Let's begin with the surface our binder covers. The target is a bacterial GNAT family N-acetyltransferase, and the site runs across helices, strands and their connecting loops, mixing hydrophobic side chains with polar and charged ones.

Here is the target: MASLGTVSDRTPELIEQLVSVWERSVRATHAFLSEEEVAEIKPFVPQALMGVETLVVAAKDGEPVGFMGVESGRLEMLFLDPAARGHGLGRRLLEHGIARLGVTELTVNEQNPQAVGFYEHLGFKTYRRTELGEEGRPYPLLYMRL

And here is our starting minibinder, 65 residues long: MIKLKDFVKKMAEKFIMTPSETELYKTAVIKKNGYPNENVELDEKQQKKAEAQGQLLRLLLNAPN

Predicted starting complex, target first:
Amino acid sequence: MASLGTVSDRTPELIEQLVSVWERSVRATHAFLSEEEVAEIKPFVPQALMGVETLVVAAKDGEPVGFMGVESGRLEMLFLDPAARGHGLGRRLLEHGIARLGVTELTVNEQNPQAVGFYEHLGFKTYRRTELGEEGRPYPLLYMRL
Amino acid sequence: MIKLKDFVKKMAEKFIMTPSETELYKTAVIKKNGYPNENVELDEKQQKKAEAQGQLLRLLLNAPN
């Protein structure tokens, strides 16, 4: 059973581990993204991890297997190592965020229907969808709130 | 023409971004375009480019279970 802990010291070593979790998770859950797109986002993940107001890590045997970032009542990040999925860890993290960190809102990619279904089962409802750009192909985001 | 910092404020309102998301957005636009700082002035073409660049970064959210 993974343990949850709020991070007090975001060391370079921890950040590197969490970026690896992010990458494995994204590849498993965001199949609509090309390898090039993942590589384009990846360099900014360290800043996101360092900058988010609250960072919660799930660890199993001292190894990070998931994390959640929260700021201003918004779920900023929620990523699980694929090997840690299917055991309710995502629910445990999000319930902690709702009960202890004031989470009421999030965004999620429309093209990730498993995640959309997960949030819906926890009571979130979509209230806004991003407009698609005329020149590009932005990936639609759903804005969801309790 | 609008300064990047003011454009980023407009985008933060448009996309309902937190302070740290807003800072990440600004940093990414500066880096991707080689801008010297947040006081650079953007024409309409540069604003559309910056908007598209920021939307890609918002793919950082994910909730597998």

Every verdict on binding comes from a prediction of the interface, so structures and outcomes alike are computed rather than measured. Each mutation is made in the best design so far and judged against it.

## Design 1: I16R

We start with I16R, and predicted affinity holds steady. In the loop after the binder's first helix, Ile16 rests against target Arg128 and Tyr143. Arginine keeps the backbone hydrogen bond to target Arg74 and trades the packing for a salt bridge with target Glu105, while approaching Arg74's like charge. These changes may cancel out. We keep isoleucine.

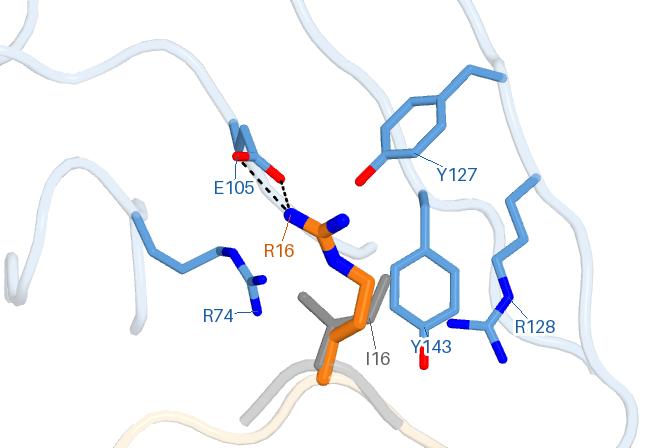
I16R, with the old side chain gray, the new one orange, and target residues including Arg74, Glu105, Arg128 and Tyr143 blue. Throughout, dashed lines are the polar contacts of just the one model drawn; a bond that most other predictions lack is treated as absent in the text.

## Design 2: R58M

For R58M, in the binder's third helix, the predicted effect is neutral. Methionine still touches target Leu141, giving up both arginine's hydrogen bond to target Tyr143 and its positive charge near target Arg74. Perhaps less repulsion offsets the lost bond. Arginine stays.

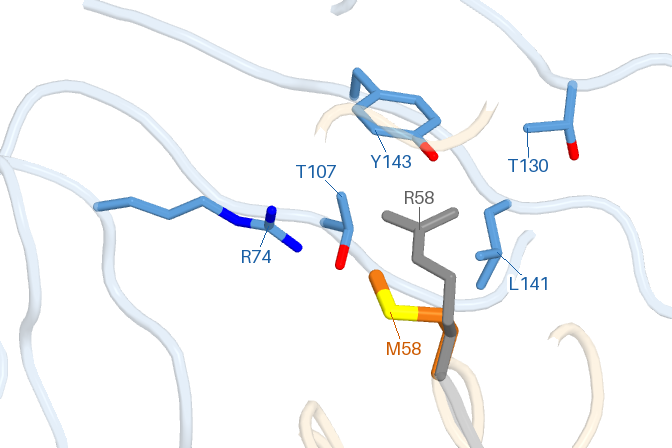
R58M beside target Arg74, Leu141 and Tyr143.

## Design 3: S20D

With S20D, predicted affinity falls sharply. Ser20, in the binder's second helix, hydrogen-bonds to target Glu71 through both backbone and side chain. The model cannot place the aspartate variant reliably, so repulsion between neighbouring carboxylates is only a plausible explanation. We retain serine.

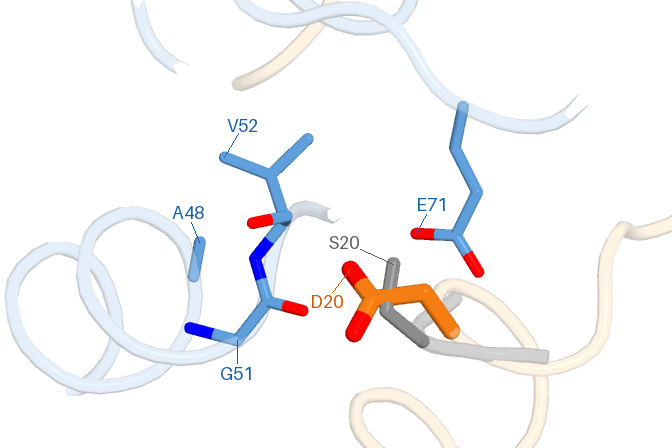
S20D with target Ala48, Gly51, Val52 and Glu71.

## Design 4: F15M

F15M, in the first helix, leaves the binder about as likely to bind, by the model. Both residues hydrogen-bond to target Tyr143 through the backbone, which may be why the ring is dispensable. The mutation is set aside.

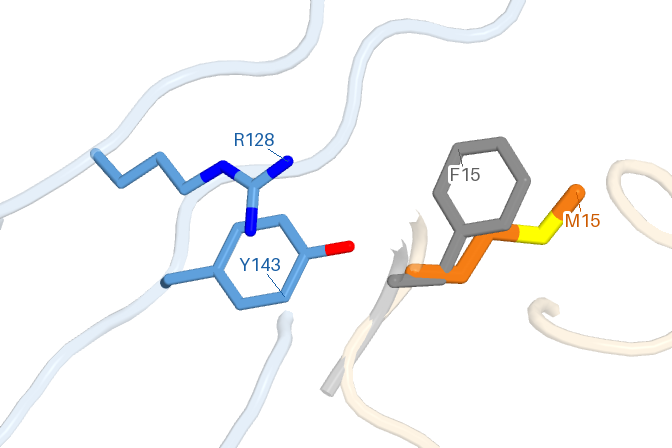
F15M near target Arg128 and Tyr143.

## Design 5: K32H

K32H is expected neither to help nor to hurt. Lys32, on the binder's second helix, lies against target Glu40 and Phe44 and forms a salt bridge with the glutamate. Histidine keeps the packing without the bridge, suggesting that this charge pair contributes little. We continue with lysine.

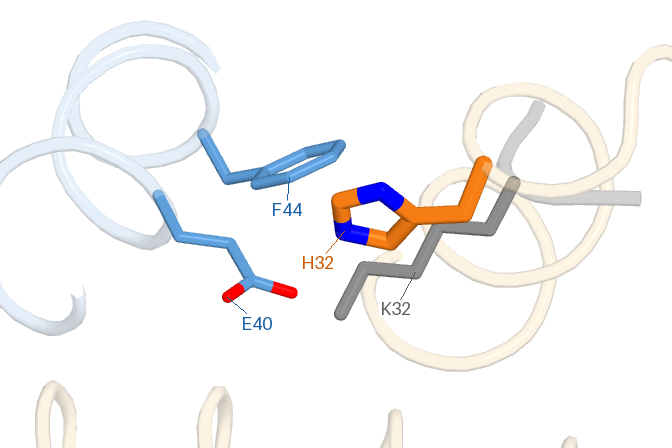
K32H alongside target Glu40 and Phe44.

## Design 6: L24V

With L24V, predicted affinity rises. On the binder's second helix, leucine touches target Phe44 and Gln47, whereas valine meets Gln47 and Ala48. Nearby, binder Ser20 gains a hydrogen bond to target Glu76, and the backbone of binder Glu23 bonds to target Gln47. The shorter side chain may let the helix settle closer. This becomes the best design so far.

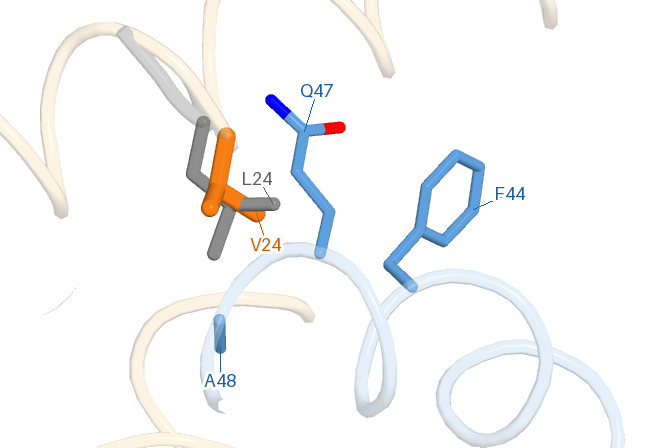
L24V among target Phe44, Gln47 and Ala48.

## Design 7: T18R

T18R has a strongly negative predicted effect. The binder's loop residue Thr18 nestles among target Glu71, Arg74 and Glu76, hydrogen-bonding to Glu76. Arginine keeps those neighbours but loses the bond and brings positive charge close to Arg74. Binder Ser20 also loses its bond to Glu76, and binder Glu21 its packing there. A disrupted polar network is the likely cost, and threonine stays.

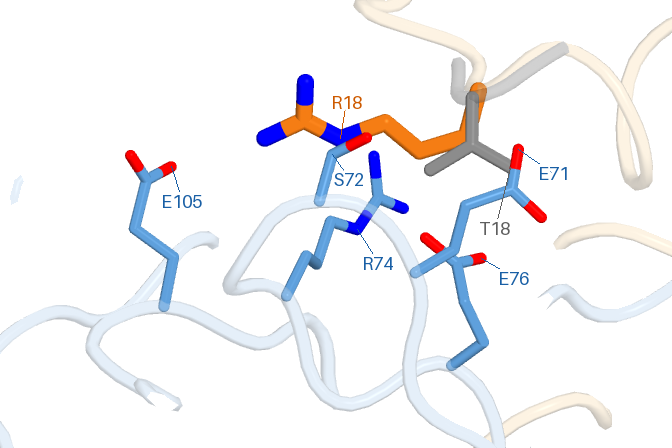
T18R amid target Glu71, Arg74 and Glu76.

## Design 8: K32L

K32L makes the design more likely to bind, by the model. At this stage, binder Lys32 touches target Glu40 and pairs with its charge. Leucine drops the salt bridge and lies against both Glu40 and target Phe44. Histidine reached both earlier without benefit, so leucine's hydrophobicity may be what counts, although contacts also shift elsewhere. We carry K32L forward.

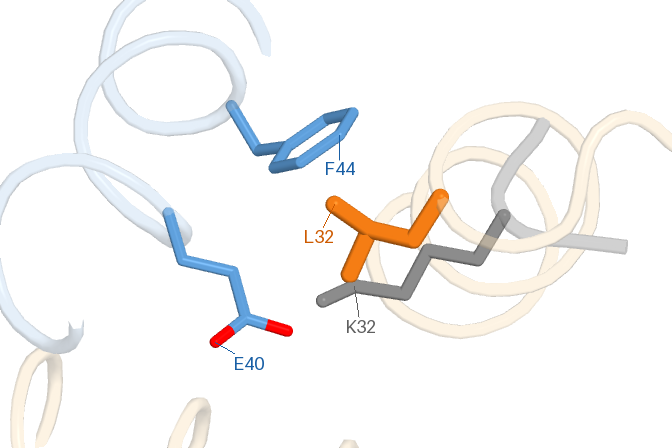
K32L next to target Glu40 and Phe44.

## Design 9: N65G

At the binder's C-terminus, N65G leaves predicted affinity essentially unchanged. Asparagine only grazes target Thr29, Phe79 and Asn112. Glycine makes backbone hydrogen bonds with target Leu78 and Arg85, while binder Pro64 loses its packing against Leu78, possibly an even trade. Asparagine remains.

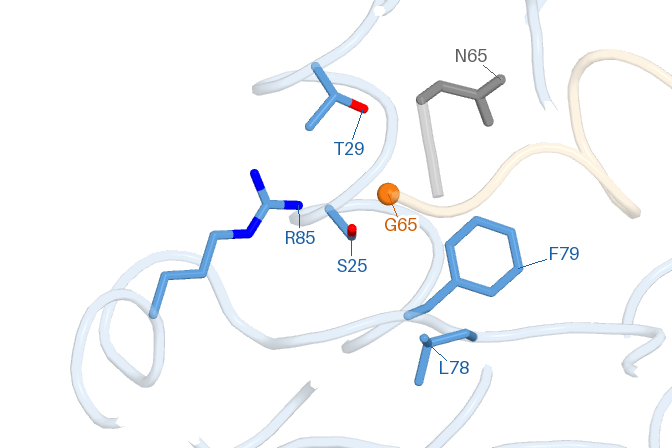
N65G, with the old binder laid onto the new pose, near target Thr29, Leu78, Phe79 and Arg85.

## Design 10: A63S

The predicted effect of A63S, in the binder's tail, is negligible. Alanine skims target Leu78, Phe79 and Thr107, and serine is just as loosely associated with target His30 and Asn109. Neither seems to contribute much, and we keep alanine.

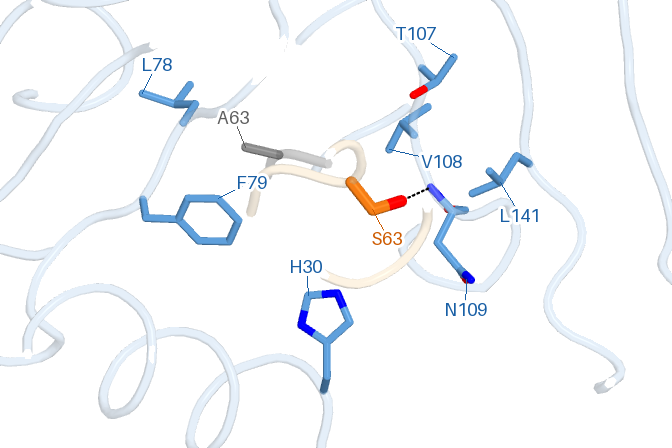
A63S with target His30, Leu78, Phe79, Thr107 and Asn109.

## Design 11: L59N

With L59N, in the binder's third helix, predicted affinity stays level. Leucine contacts target His30, Phe32, Leu33, Asn109 and Tyr139. Asparagine sits against target Asn109, Tyr139 and Leu141, bonding through its backbone to Asn109 and through its side chain to Tyr139's backbone. Hydrogen bonds may compensate for lost hydrophobic contact. Leucine is retained.

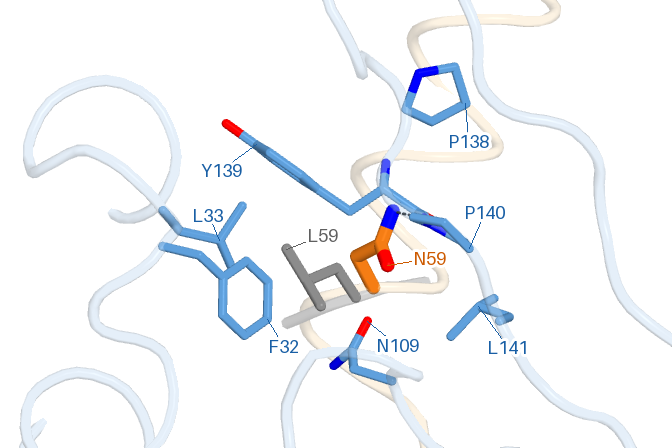
L59N beside target Leu33, Asn109, Tyr139 and Leu141.

## Design 12: L61E

L61E is expected to hurt badly. Leu61, in the binder's third helix, rests on target Ala48. With glutamate the pose shifts, and the new side chain hydrogen-bonds to target Ser25 and Thr29, beside His30 and Phe79. Binder Thr18 and Leu32 lose their packing against target Glu76 and Glu40, respectively. Accommodating the charge seems to disturb the wider interface, so leucine stays.

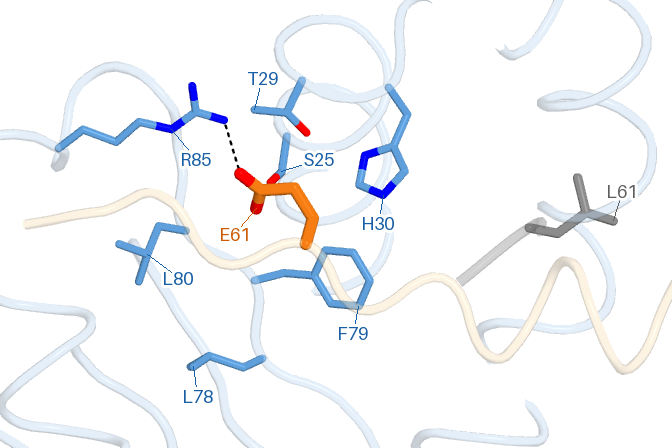
L61E, with the old binder laid onto the new pose, near target Ser25, Thr29, His30 and Phe79.

## Design 13: L61P

L61P makes the design far less likely to bind, by the model. Where leucine meets target Ala48, proline yields no dependable pose to inspect. It lacks a backbone amide hydrogen and may distort the third helix or redirect the tail, besides removing leucine's hydrophobic reach. We keep leucine.

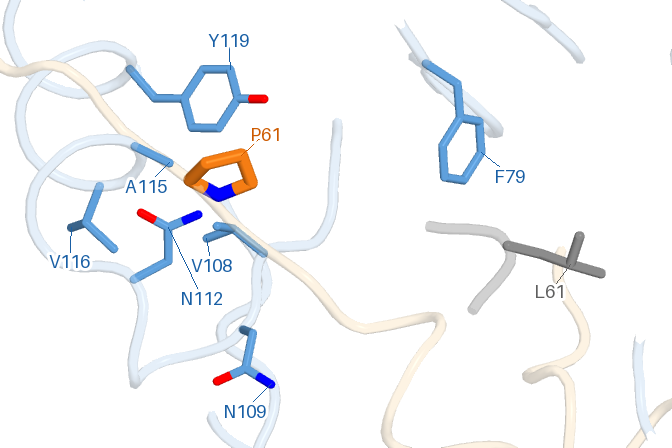
L61P, laid onto the earlier design's pose, with target Phe79, Val108, Asn109 and Tyr119.

## Design 14: L56F

Predicted affinity falls with L56F. From the binder's third helix, leucine touches target Leu33, Glu37 and Ile41. Phenylalanine leaves Leu33 and adds target Glu40, Arg137 and Tyr139, while binder Lys48 loses contact with target Glu135. The contacts don't clearly explain the decline, though the bulkier ring may fit less comfortably. The mutation is dropped.

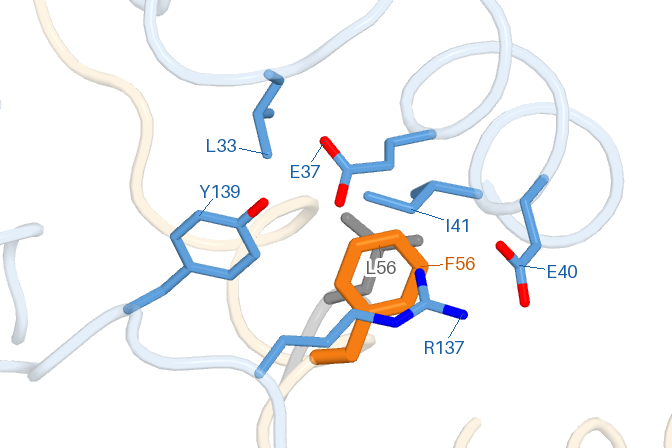
L56F among target Leu33, Glu37, Glu40, Ile41, Arg137 and Tyr139.

## Design 15: N62F

For N62F, the predicted effect is positive. Just past the binder's third helix, asparagine only brushes target Glu76 and Thr107. Phenylalanine settles against target Ala48 and Glu76, and its backbone hydrogen-bonds to Thr107. Binder Leu61 also gains contact with target Val45 and Met77. Filling this space appears to outweigh losses elsewhere, including binder Arg58's bond to target Tyr143. We carry N62F forward.

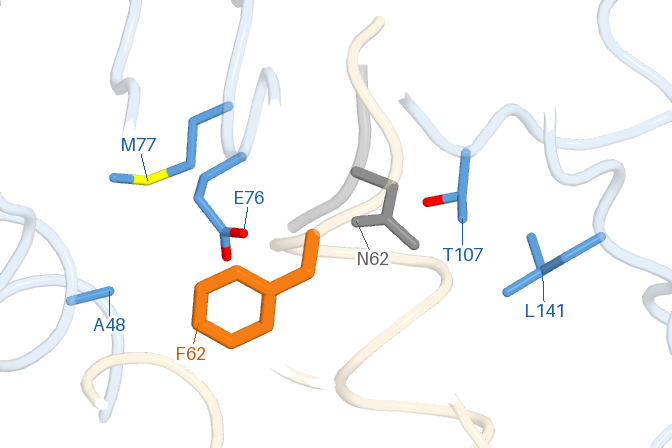
N62F near target Ala48, Glu76, Met77 and Thr107.

## Design 16: A63S

With phenylalanine now next door, A63S makes no appreciable difference to predicted affinity. Alanine lightly touches the target around Glu76, Thr107 and Leu141, whereas serine hydrogen-bonds to Thr107. That bond may merely repay the cost of taking a hydroxyl out of water. Alanine stays.

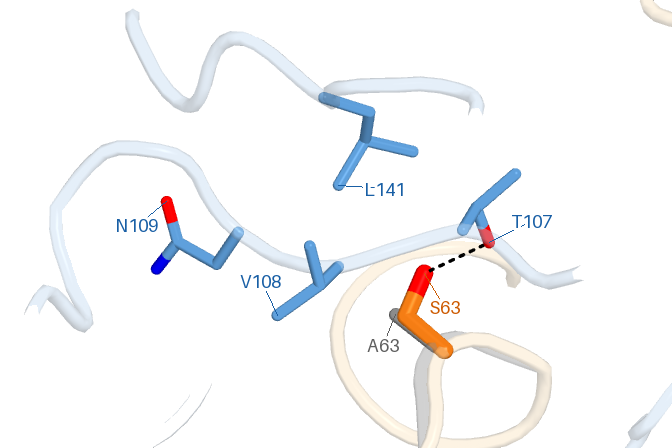
A63S beside target Thr107, Val108, Asn109 and Leu141.

## What this target wants

The best design overall combines L24V, K32L and N62F. Its predicted affinity is far above the start's, and its interface is modelled with confidence.

Here is its sequence: MIKLKDFVKKMAEKFIMTPSETEVYKTAVIKLNGYPNENVELDEKQQKKAEAQGQLLRLLLFAPN

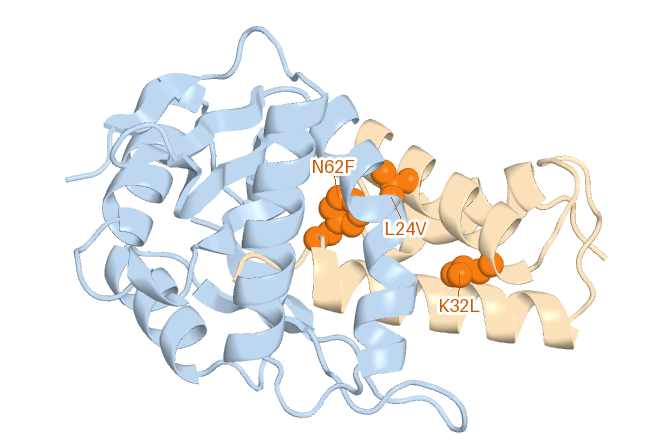
The whole final complex, with the target pale blue, the binder pale orange, and side chains that differ from the start as orange spheres.

The predictions favor small hydroxyl side chains at binder positions 18 and 20, hydrogen-bonding to target Glu76 and Glu71. Along the second helix they favor hydrophobic residues of suitable size: valine at 24 against target Gln47 and Ala48, and leucine at 32 against target Glu40 and Phe44. Farther along the binder, they prefer leucine at 56 by target Ile41, leucine at 61 by target Val45, Ala48 and Met77, and phenylalanine at 62.

Binder positions 15, 16, 58, 59, 63 and 65 tolerate the substitutions tried, and an extra hydrogen bond or salt bridge does not guarantee a predicted gain. What the predictions tell us to avoid is phenylalanine at 56 and, above all, arginine at 18, aspartate at 20, and glutamate or proline at 61.